# Reading a Helical Surface: A Nanobody Against a YlbF-Family Regulator

The surface this nanobody covers is built from helices. Its middle is greasy, lined with phenylalanine, leucine and isoleucine, and its edge carries lysines, glutamates and a tyrosine. The target is a YlbF/YmcA-family cell fate regulator from Clostridiaceae. All structures here, and all effects on binding, are computed by a structure prediction model; none has been measured in a laboratory.

Target sequence: MKYIDIANELGREMSNSKEYIRLCEAEKNFKRDKEASELISKFKEKQKKLNLASQSNENINIIGNRAELSKLFTEIEENDIISELNTALKEFLIIKEKIYNEIEAYIKIKDEILSFNNNCGCSKGCGGCKK

Starting nanobody sequence: QVQLQESGGGLVQAGGSLRLSCTASGRTSNLLSYGWFRQAPGKEREFVATVSISFGFTDYADSVKGRFTISRDNAKNTVYLQMNSLKPEDTAVYYCAAALGFIVSRRDDYDYWGQGTQVTVSS

Modelled complex:
């Protein structure tokens, strides 16, 4: 179908964009940088511990863990590898949103149809309504 | 297109509470952070609170810590700002913002903005 061929062409152009290439390089650099990866892992571990402690009666460590989480988040914000990944991702997502908005301007589906899920449940995970 | 719509503003006496809501519509799956900002007449827009979806981390301006709580309901694409112990200095237009990035600590990192809702705190 003609519009499937056009979609393939669009995908190739997007994958060759400077924004996508920058994102790929930023992702590669992040995976290779042990300091950046360890910062993210340490933050996730501390956040998980804090979430579990908030579900239990362990109150003594909560204040210290919140202060440590804030310090780790500041270190993440200031890390050049992580910051570049965040920036590259954001710039590519802006392009992607612009493209999708152009497409959606021509193919509108009414909100009442999208909210119709009493008999089919097709809003997600449905694999299509059985018709 | 992403659209943000605030609600829940109004008039409240000092010491009172309000809960603001911000509902995101459109292609929201790439929104990784939400924030609340406010602008009083004749003043610059200032940061109030943020929540990162990726980390679950929340942060607050010093002027609202302990009084305001940001939270979210992913099922409804809705972010809330619970405002307790309100002061006349909290009077402002409150704006919801959303970002495509997973780290947002500055105002210019937010990509989408709501129209604002007025909060007025009387003495």
């Amino acid at each position: 179908m003609k519009y499937i061929d056009i979609a393939n062409e669009l995908g190739r152009e997007m994958s060759n964009s400077k924004e996508y290439i920058r994102l790929c390089e930023a992702e590669k650099n992040f995976k290779r940088d042990k300091e950046a990866s360890e910062l993210i892992s340490k933050f996730k571990e501390k956040q998980k511990k804090l979430n579990l402690a908030s579900q239990s009666n362990e109150n003594i460590n909560i204040i210290g863990n919140r202060a440590e989480l804030s310090k780790l988040f500041t270190e993440i914000e200031e890390n050049d590898i992580i910051s570049e990944l965040n920036t590259a991702l954001k710039e590519f997502l802006i392009i992607k949103e612009k493209i999708y908005n152009e497409i959606e301007a021509y193919i509108k589906i009414k909100d009442e149809i999208l909210s119709f899920n009493n008999n089919c449940g097709c809003s997600k995970g449905c694999g299509g309504c059985k018709k | 297109q992403v659209q943000l719509q605030e609600s829940g503003g109004g008039l409240v006496q000092a010491g009172g509470s309000l809960r603001l809501s911000c509902t995101a519509s459109g292609r929201t799956s790439n929104l990784l952070s939400y924030g609340w900002f406010r602008q009083a007449p004749g003043k610059e827009r200032e940061f109030v609170a943020t929540v990162s979806i990726s980390f679950g981390f929340t942060d607050y301006a010093d002027s609202v810590k302990g009084r305001f709580t940001i939270s979210r309901d992913n099922a409804k694409n809705t972010v809330y700002l619970q405002m307790n112990s309100l002061k006349p200095e909290d009077t402002a237009v409150y704006y919801c913002a959303a970002a495509l990035g997973f780290i947002v600590s500055r105002r210019d990192d937010y990509d989408y903005w709501g129209q604002g809702t007025q909060v007025t705190v009387s003495s």

Residues are numbered sequentially along each chain, not by an antibody scheme. In the starting model, binder CDR2 places Phe55 and Phe57 near target Phe43 and Phe73. CDR3 lays Phe102 over target Ile82, Leu85 and Leu89, while CDR1 points Arg27 at target Glu97 and Glu104. Each design below changes the parent, meaning the best design so far.

## The CDR3 tip and its greasy neighbors

Problem: Can the CDR3 tip take a stiffer residue beside a more flexible one, with Ile103 to Pro and Ser105 to Gly?

Solution: This design is computed to be strongly unfavorable, and the parent stays. In the parent, Ile103 lies against target Glu77 and Asn86 and its backbone hydrogen-bonds to Asn86, while Ser105 only grazes Glu77. The model gives no trustworthy placement for the new residues. Proline's rigidity may disturb the loop, but the paired glycine keeps the cause open.

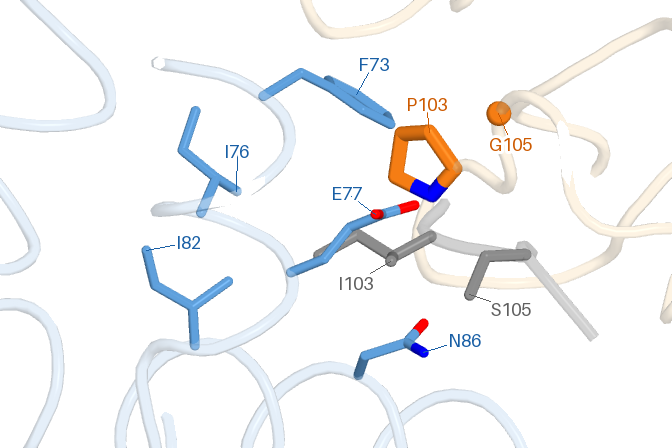
Ile103 to Pro and Ser105 to Gly near target Ile76, Glu77 and Asn86, with old side chains gray, new ones orange and target residues blue. Throughout, dashed lines are the polar contacts of just the one model drawn; the text counts only contacts that most of the models share.

Problem: What if CDR2 and CDR3 change together, through Phe55 to Arg, Leu100 to Ile, Ile103 to Ser and Ser105 to Ala?

Solution: The design ranks far lower than the parent, which is kept. Phe55 starts out packed among target Ile40, Phe43 and Phe73, Leu100 sits on Leu93 and Ile94, and Ile103 meets Glu77 and Asn86. None of the replacements is placed with confidence. A charged arginine is probably a poor match for the greasy patch under Phe55, though four substitutions at once cannot show which one costs most.

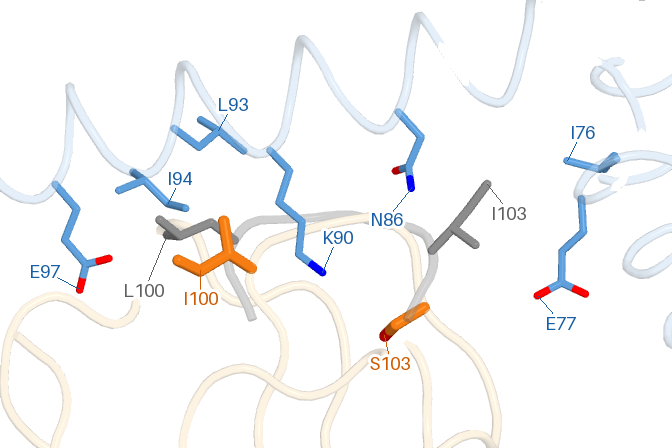
Leu100 to Ile and Ile103 to Ser near target Glu77, Asn86, Leu93 and Ile94.

## The CDR1 arm and the charged edge

Problem: Does a larger aromatic ring in CDR2 help when the CDR1 arginine also changes, with Arg27 to Lys and Phe57 to Trp?

Solution: No; this is a poorer predicted binder, and the parent carries on unchanged. Arg27 forms salt bridges with target Glu97 and Glu104, packs against Tyr100 and hydrogen-bonds to Asn101. Phe57 fills a space beside Phe43, Ser70 and Phe73. The new contacts cannot be read reliably. Tryptophan may be too large for that space, but the lysine could equally contribute.

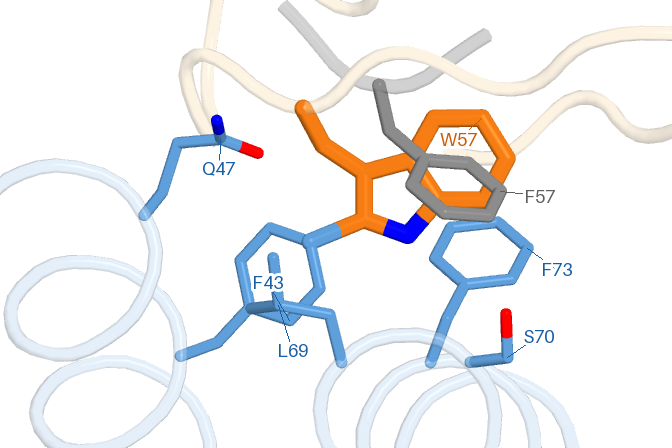
Phe57 to Trp near target Phe43, Leu69, Ser70 and Phe73.

Problem: How much depends on the charge at position 27, if Arg27 to Gln is combined with the CDR3 substitution Asp111 to Glu?

Solution: The model sees little difference, so the parent remains. Gln27 still packs on target Tyr100 but gives up the salt bridges with Glu97 and Glu104 and the hydrogen bond to Asn101. Glu111 keeps the salt bridge that Asp111 makes with Lys90, as expected for a side chain of the same charge. Ile103 also picks up packing on Ile82, which may offset some of the loss.

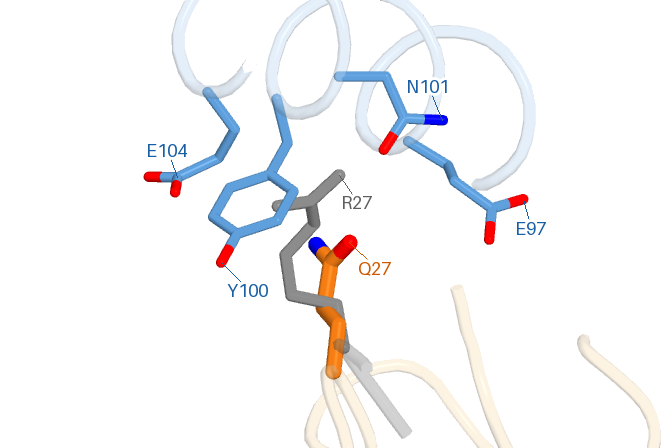
Arg27 to Gln near target Glu97, Tyr100, Asn101 and Glu104.

Problem: Would a bulky ring in CDR1 suit the target's leucine, using Asn30 to Trp with Tyr112 to Ile in CDR3?

Solution: The design is less likely to bind, by the model, and is not carried forward. Asn30 rests on target Leu93, and Tyr112 makes only slight contact with Glu97. Neither replacement has a dependable modelled position. Tryptophan is much larger than asparagine and may crowd this edge, but the two changes are not separated.

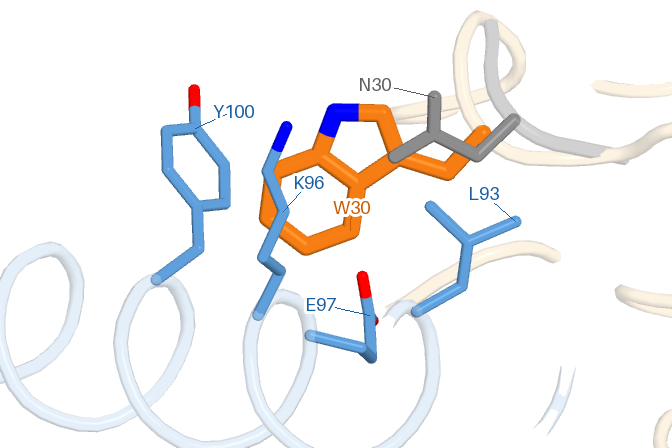
Asn30 to Trp near target Leu93, Lys96 and Glu97.

## Around Lys90 and the Phe102 pocket

Problem: What does one extra methyl group do in CDR3, with Gly101 to Ala as the only substitution?

Solution: It makes a better predicted binder, and Ala101 enters the parent. Gly101 merely brushes target Asn86 and Lys90, whereas Ala101 packs on Lys90. Elsewhere, binder Leu32 gains packing on Leu89. The likely reason is simple: alanine has a small side chain to offer where glycine has none.

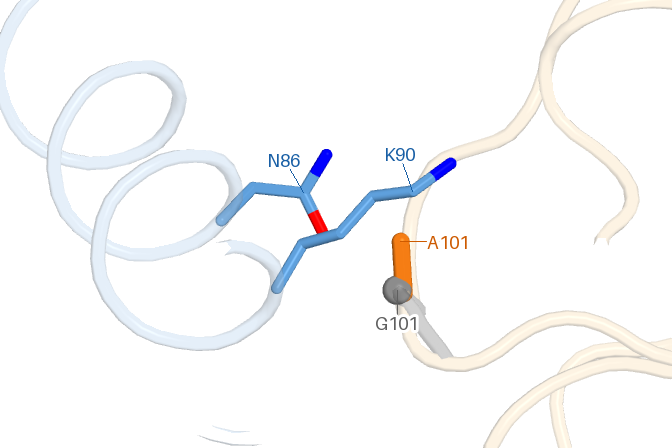
Gly101 to Ala near target Asn86 and Lys90.

Problem: Can the main CDR3 aromatic become acidic, with Phe102 to Asp alongside Arg27 to Lys?

Solution: The model ranks this design far lower, leaving the parent as it was. Phe102 packs on target Ile82, Leu85, Asn86 and Leu89, with a backbone hydrogen bond to Asn86; Arg27 holds its charged contacts with Glu97 and Glu104. Neither new residue is modelled with confidence. A negative charge probably sits badly among those greasy side chains, although the lysine change is mixed in.

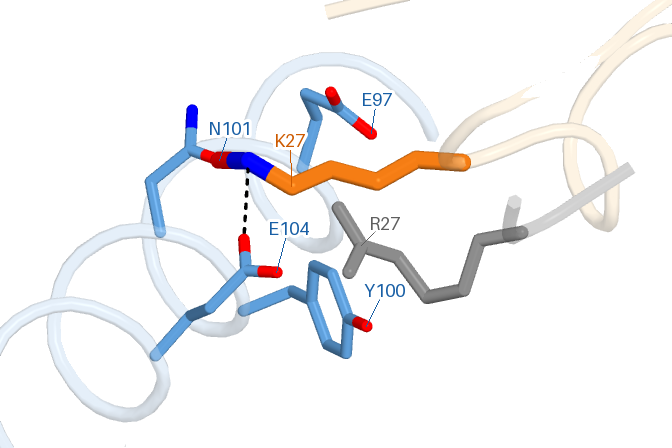
Arg27 to Lys near target Glu97, Tyr100, Asn101 and Glu104.

Problem: Is a negative charge useful at position 30 in CDR1, when Asn30 to Asp is made alone?

Solution: The prediction is about level, and the parent keeps Asn30. The asparagine packs on target Leu93 and hydrogen-bonds to Glu97. Asp30 still packs on Leu93 and adds a salt bridge with Lys96, but the Glu97 bond goes, as does a backbone hydrogen bond from binder Gln1 to Asn101. Opposite charges favor the Lys96 contact, and the losses may cancel that benefit.

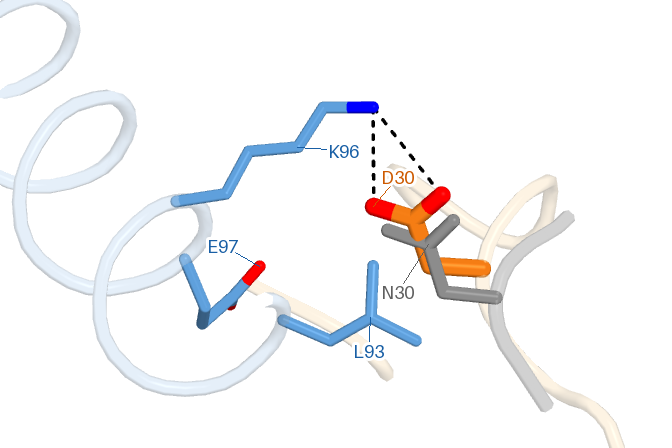
Asn30 to Asp near target Leu93, Lys96 and Glu97.

## The shared CDR2 and CDR3 patch

Problem: Can two modest changes improve the greasy center, with Phe57 to Tyr in CDR2 and Ile103 to Leu in CDR3?

Solution: Together they are computed to be favorable, and both become part of the parent. Phe57 packs on target Phe43, Phe73 and Ile76; Tyr57 keeps the two phenylalanines and reaches Leu69 and Ser70 instead of Ile76. Leu103 retains Asn86, including the backbone hydrogen bond, and adds packing on Phe73, Ile76 and Glu77. The broader contact may explain the gain, but this design cannot divide the credit.

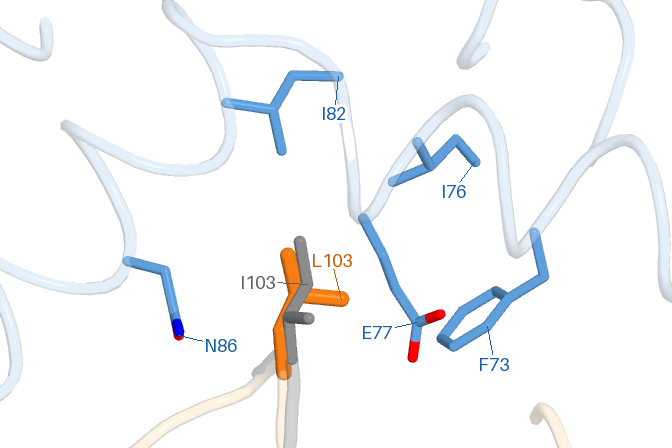
Ile103 to Leu near target Phe73, Ile76, Glu77 and Asn86.

Problem: Does position 57 need its ring, or will a flexible greasy chain serve, as in Tyr57 to Met?

Solution: The two designs rank about equally, so Tyr57 stays. Met57 packs on target Phe43, Phe73 and Ile76, giving up Leu69 and Ser70. Neighboring Phe55 loses its packing on Phe43, Phe73 and Ile76, while Asn30 regains a hydrogen bond to Glu97 and Thr58 gains a backbone one to Gln47. Methionine is also greasy, which may be why the patch tolerates it.

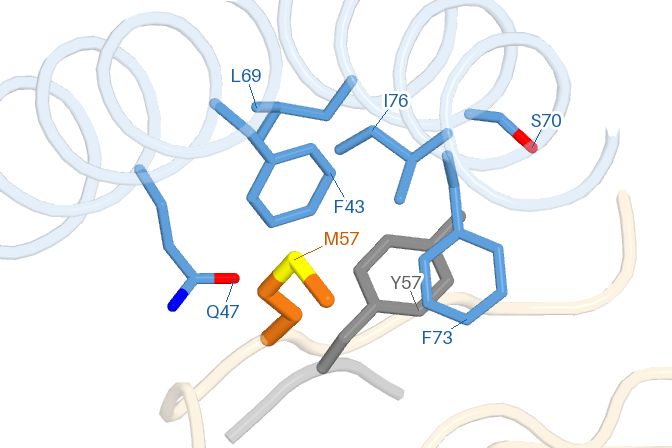
Tyr57 to Met near target Phe43, Leu69, Phe73 and Ile76.

## Along CDR3, from Leu100 to Val104

Problem: Will CDR3 accept more polar character, with Leu100 to Asn, Ala101 to Gln and Val104 to Tyr, plus Arg27 to Lys in CDR1?

Solution: This is a far poorer predicted binder, and nothing is carried forward. In the parent, Leu100 packs on target Leu93 and Ile94, Ala101 on Lys90, and Arg27 on its acidic partners; Val104 has only a faint contact with Glu77. No replacement is confidently positioned. Polar asparagine is a doubtful partner for Leu93 and Ile94, but the effects of the four changes cannot be untangled.

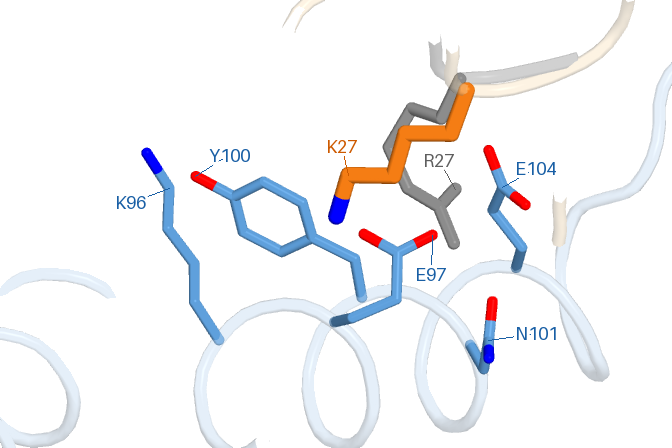
Arg27 to Lys near target Glu97, Tyr100, Asn101 and Glu104, with the variant laid onto the earlier design's pose.

Problem: What does the ring at position 102 contribute by itself, if Phe102 to Ser is the only change?

Solution: Without it, the design is much less likely to bind, by the model, and the parent retains Phe102. The backbone hydrogen bond to target Asn86 survives, but the packing on Ile82, Leu85, Asn86 and Leu89 disappears. Small, polar serine probably cannot fill this greasy pocket. Binder Phe55 and Leu103 also lose some packing, on Ile76 and Glu77 respectively.

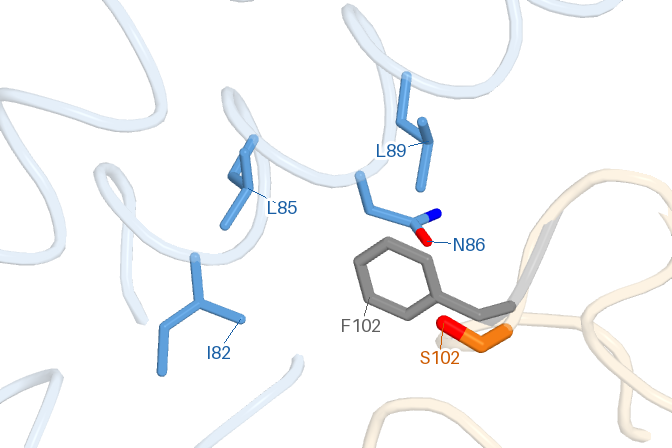
Phe102 to Ser near target Ile82, Leu85, Asn86 and Leu89.

Problem: Does the exact shape of the greasy side chain at 103 matter, when Leu103 to Ile is tested alone?

Solution: Barely, by this prediction; the ranking hardly moves and Leu103 remains. Ile103 keeps target Glu77, Asn86 and the backbone hydrogen bond to Asn86, but drops Phe73 and Ile76. A hydrogen bond from Asn30 to Glu97 appears. The two side chains are equally greasy and alike in size, so a small difference is plausible.

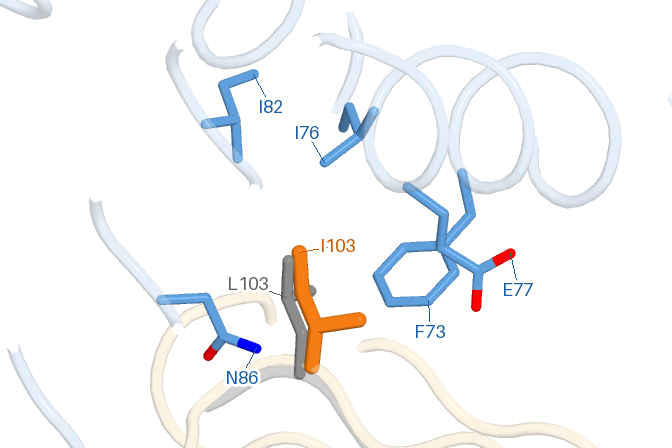
Leu103 to Ile near target Phe73, Ile76, Glu77 and Asn86.

Problem: Can a polar ring replace the greasy one if its neighbor also changes, with Phe102 to His and Leu103 to Met?

Solution: The pair is computed to be strongly unfavorable, and the parent stands. His102 hardly meets target Asn86 and no longer covers Ile82, Leu85 or Leu89. Met103 packs on Phe43, Phe73 and Ile76 but loses Glu77 and Asn86, and both backbone hydrogen bonds to Asn86 vanish. Phe55 shifts from its greasy partners toward Lys44. Histidine's polarity may suit the pocket poorly, though methionine shares the blame.

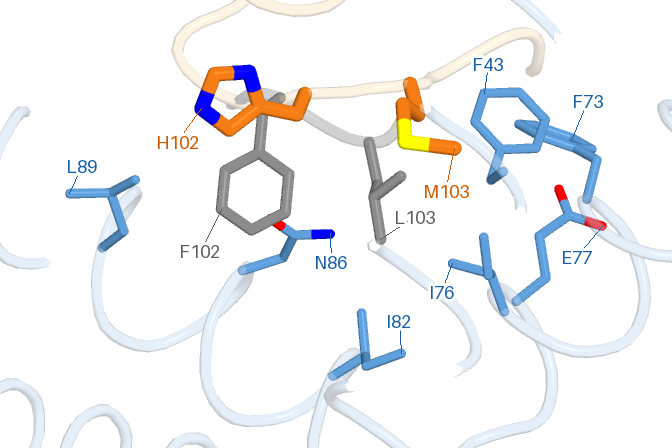
Phe102 to His and Leu103 to Met near target Phe73, Ile82, Asn86 and Leu89.

## Bridging Lys90, Lys96 and Glu97

Problem: What if the edge gains both a charge and a ring, through Asn30 to Asp in CDR1, Ile53 to Leu in CDR2 and Leu100 to Tyr in CDR3?

Solution: The design ranks higher, and all three substitutions join the parent. Asp30 keeps its packing on target Leu93 and forms a salt bridge with Lys96. Tyr100 holds on to Leu93 and Ile94 while extending to Lys90 and Glu97; position 53 has no steady target contact before or after. Tyrosine's larger, partly polar ring may suit this mixed edge, but the gain belongs to the set.

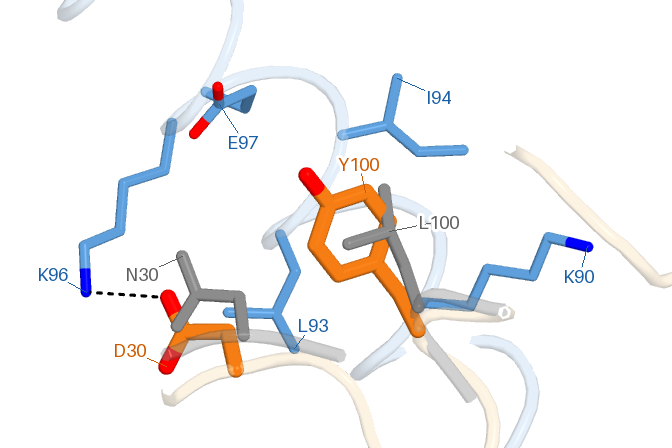
Leu100 to Tyr and Asn30 to Asp near target Lys90, Leu93, Lys96 and Glu97.

## The outer turns of CDR2 and CDR3

Problem: Can a longer polar side chain in CDR2 reach the target, using Ser52 to Asn?

Solution: The prediction is essentially unchanged, so Ser52 is retained. Ser52 has no lasting contact with the target, and Asn52 only skims Phe73. A polar side chain has little to gain from a greasy ring, which fits the flat result.

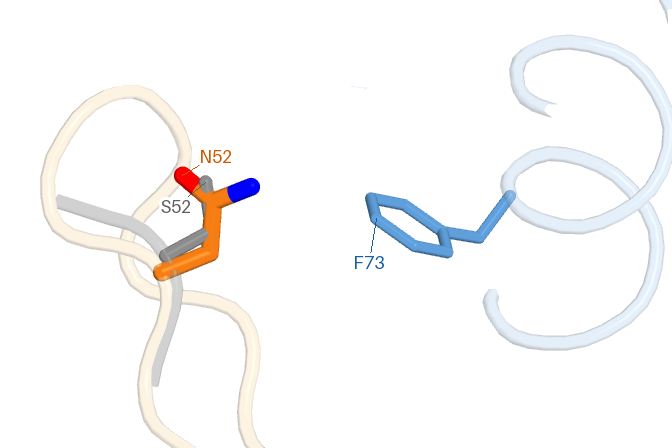
Ser52 to Asn near target Phe73.

Problem: Do changes around the rim matter, with Ser54 to Thr and Gly56 to Asp in CDR2, and Arg106 to Thr and Asp108 to Glu in CDR3?

Solution: As a group they give a better predicted binder, and all four are adopted. The contacts do not explain why. Position 56 keeps its backbone hydrogen bond to target Gln47, Thr54 loses a faint touch on Lys44, position 106 meets nothing, and Glu108 grazes Lys90 just as Asp108 does.

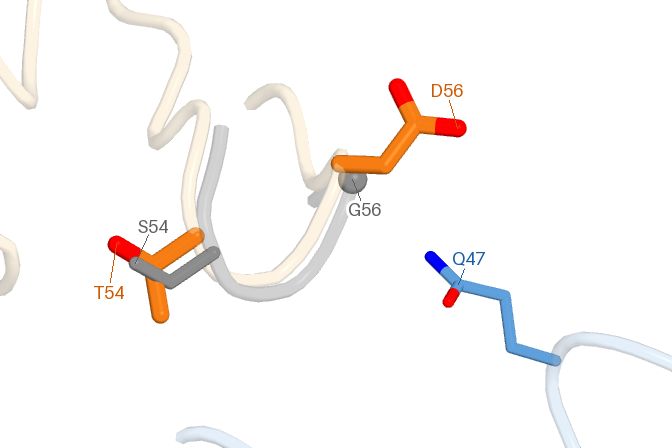
Gly56 to Asp and Ser54 to Thr near target Gln47.

## The assembled interface

This last parent is the overall best, and the model ranks it far above the starting nanobody. It combines Asp30, Leu53, Thr54, Asp56, Tyr57, Tyr100, Ala101, Leu103, Thr106 and Glu108 with the unchanged Arg27, Phe55, Phe102 and Asp111.

Final nanobody sequence: QVQLQESGGGLVQAGGSLRLSCTASGRTSDLLSYGWFRQAPGKEREFVATVSLTFDYTDYADSVKGRFTISRDNAKNTVYLQMNSLKPEDTAVYYCAAAYAFLVSTREDYDYWGQGTQVTVSS

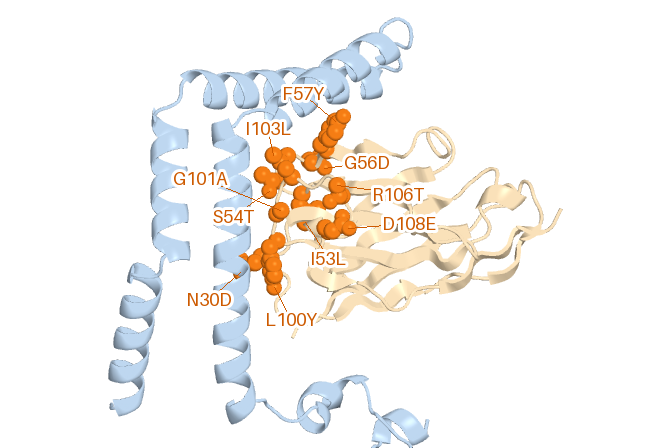
The whole final complex, with the target pale blue, the binder pale orange and the side chains that differ from the start shown as orange spheres.

## What this target wants from a binder

The predictions favor a large greasy ring at position 102, set among target Ile82, Leu85 and Leu89. This is the firmest lesson: serine alone costs a great deal, and the designs with aspartate or histidine there also fall far behind. Next to it, position 103 favors a greasy side chain. Leucine and isoleucine look interchangeable, while proline, serine and methionine appear only in poor designs that carry other changes.

In CDR2, position 57 accepts tyrosine or methionine against Phe43 and Phe73; tryptophan is doubtful, having been tried only with another change. Phe55 is best left greasy, though its arginine swap was never isolated.

Along the edge, alanine at 101 is favored over glycine beside Lys90. Tyrosine at 100 and aspartate at 30 belong to an improved set, but aspartate alone is neutral, so its value may depend on its company. An acid at 111 suits Lys90, whether aspartate or glutamate. Arg27 makes attractive charged contacts, yet glutamine holds level in a paired test, and lysine never appears alone.

Above all, the predictions advise against placing charged or small polar groups in the greasy center. They favor keeping charge for the rim, where lysines and glutamates can answer it.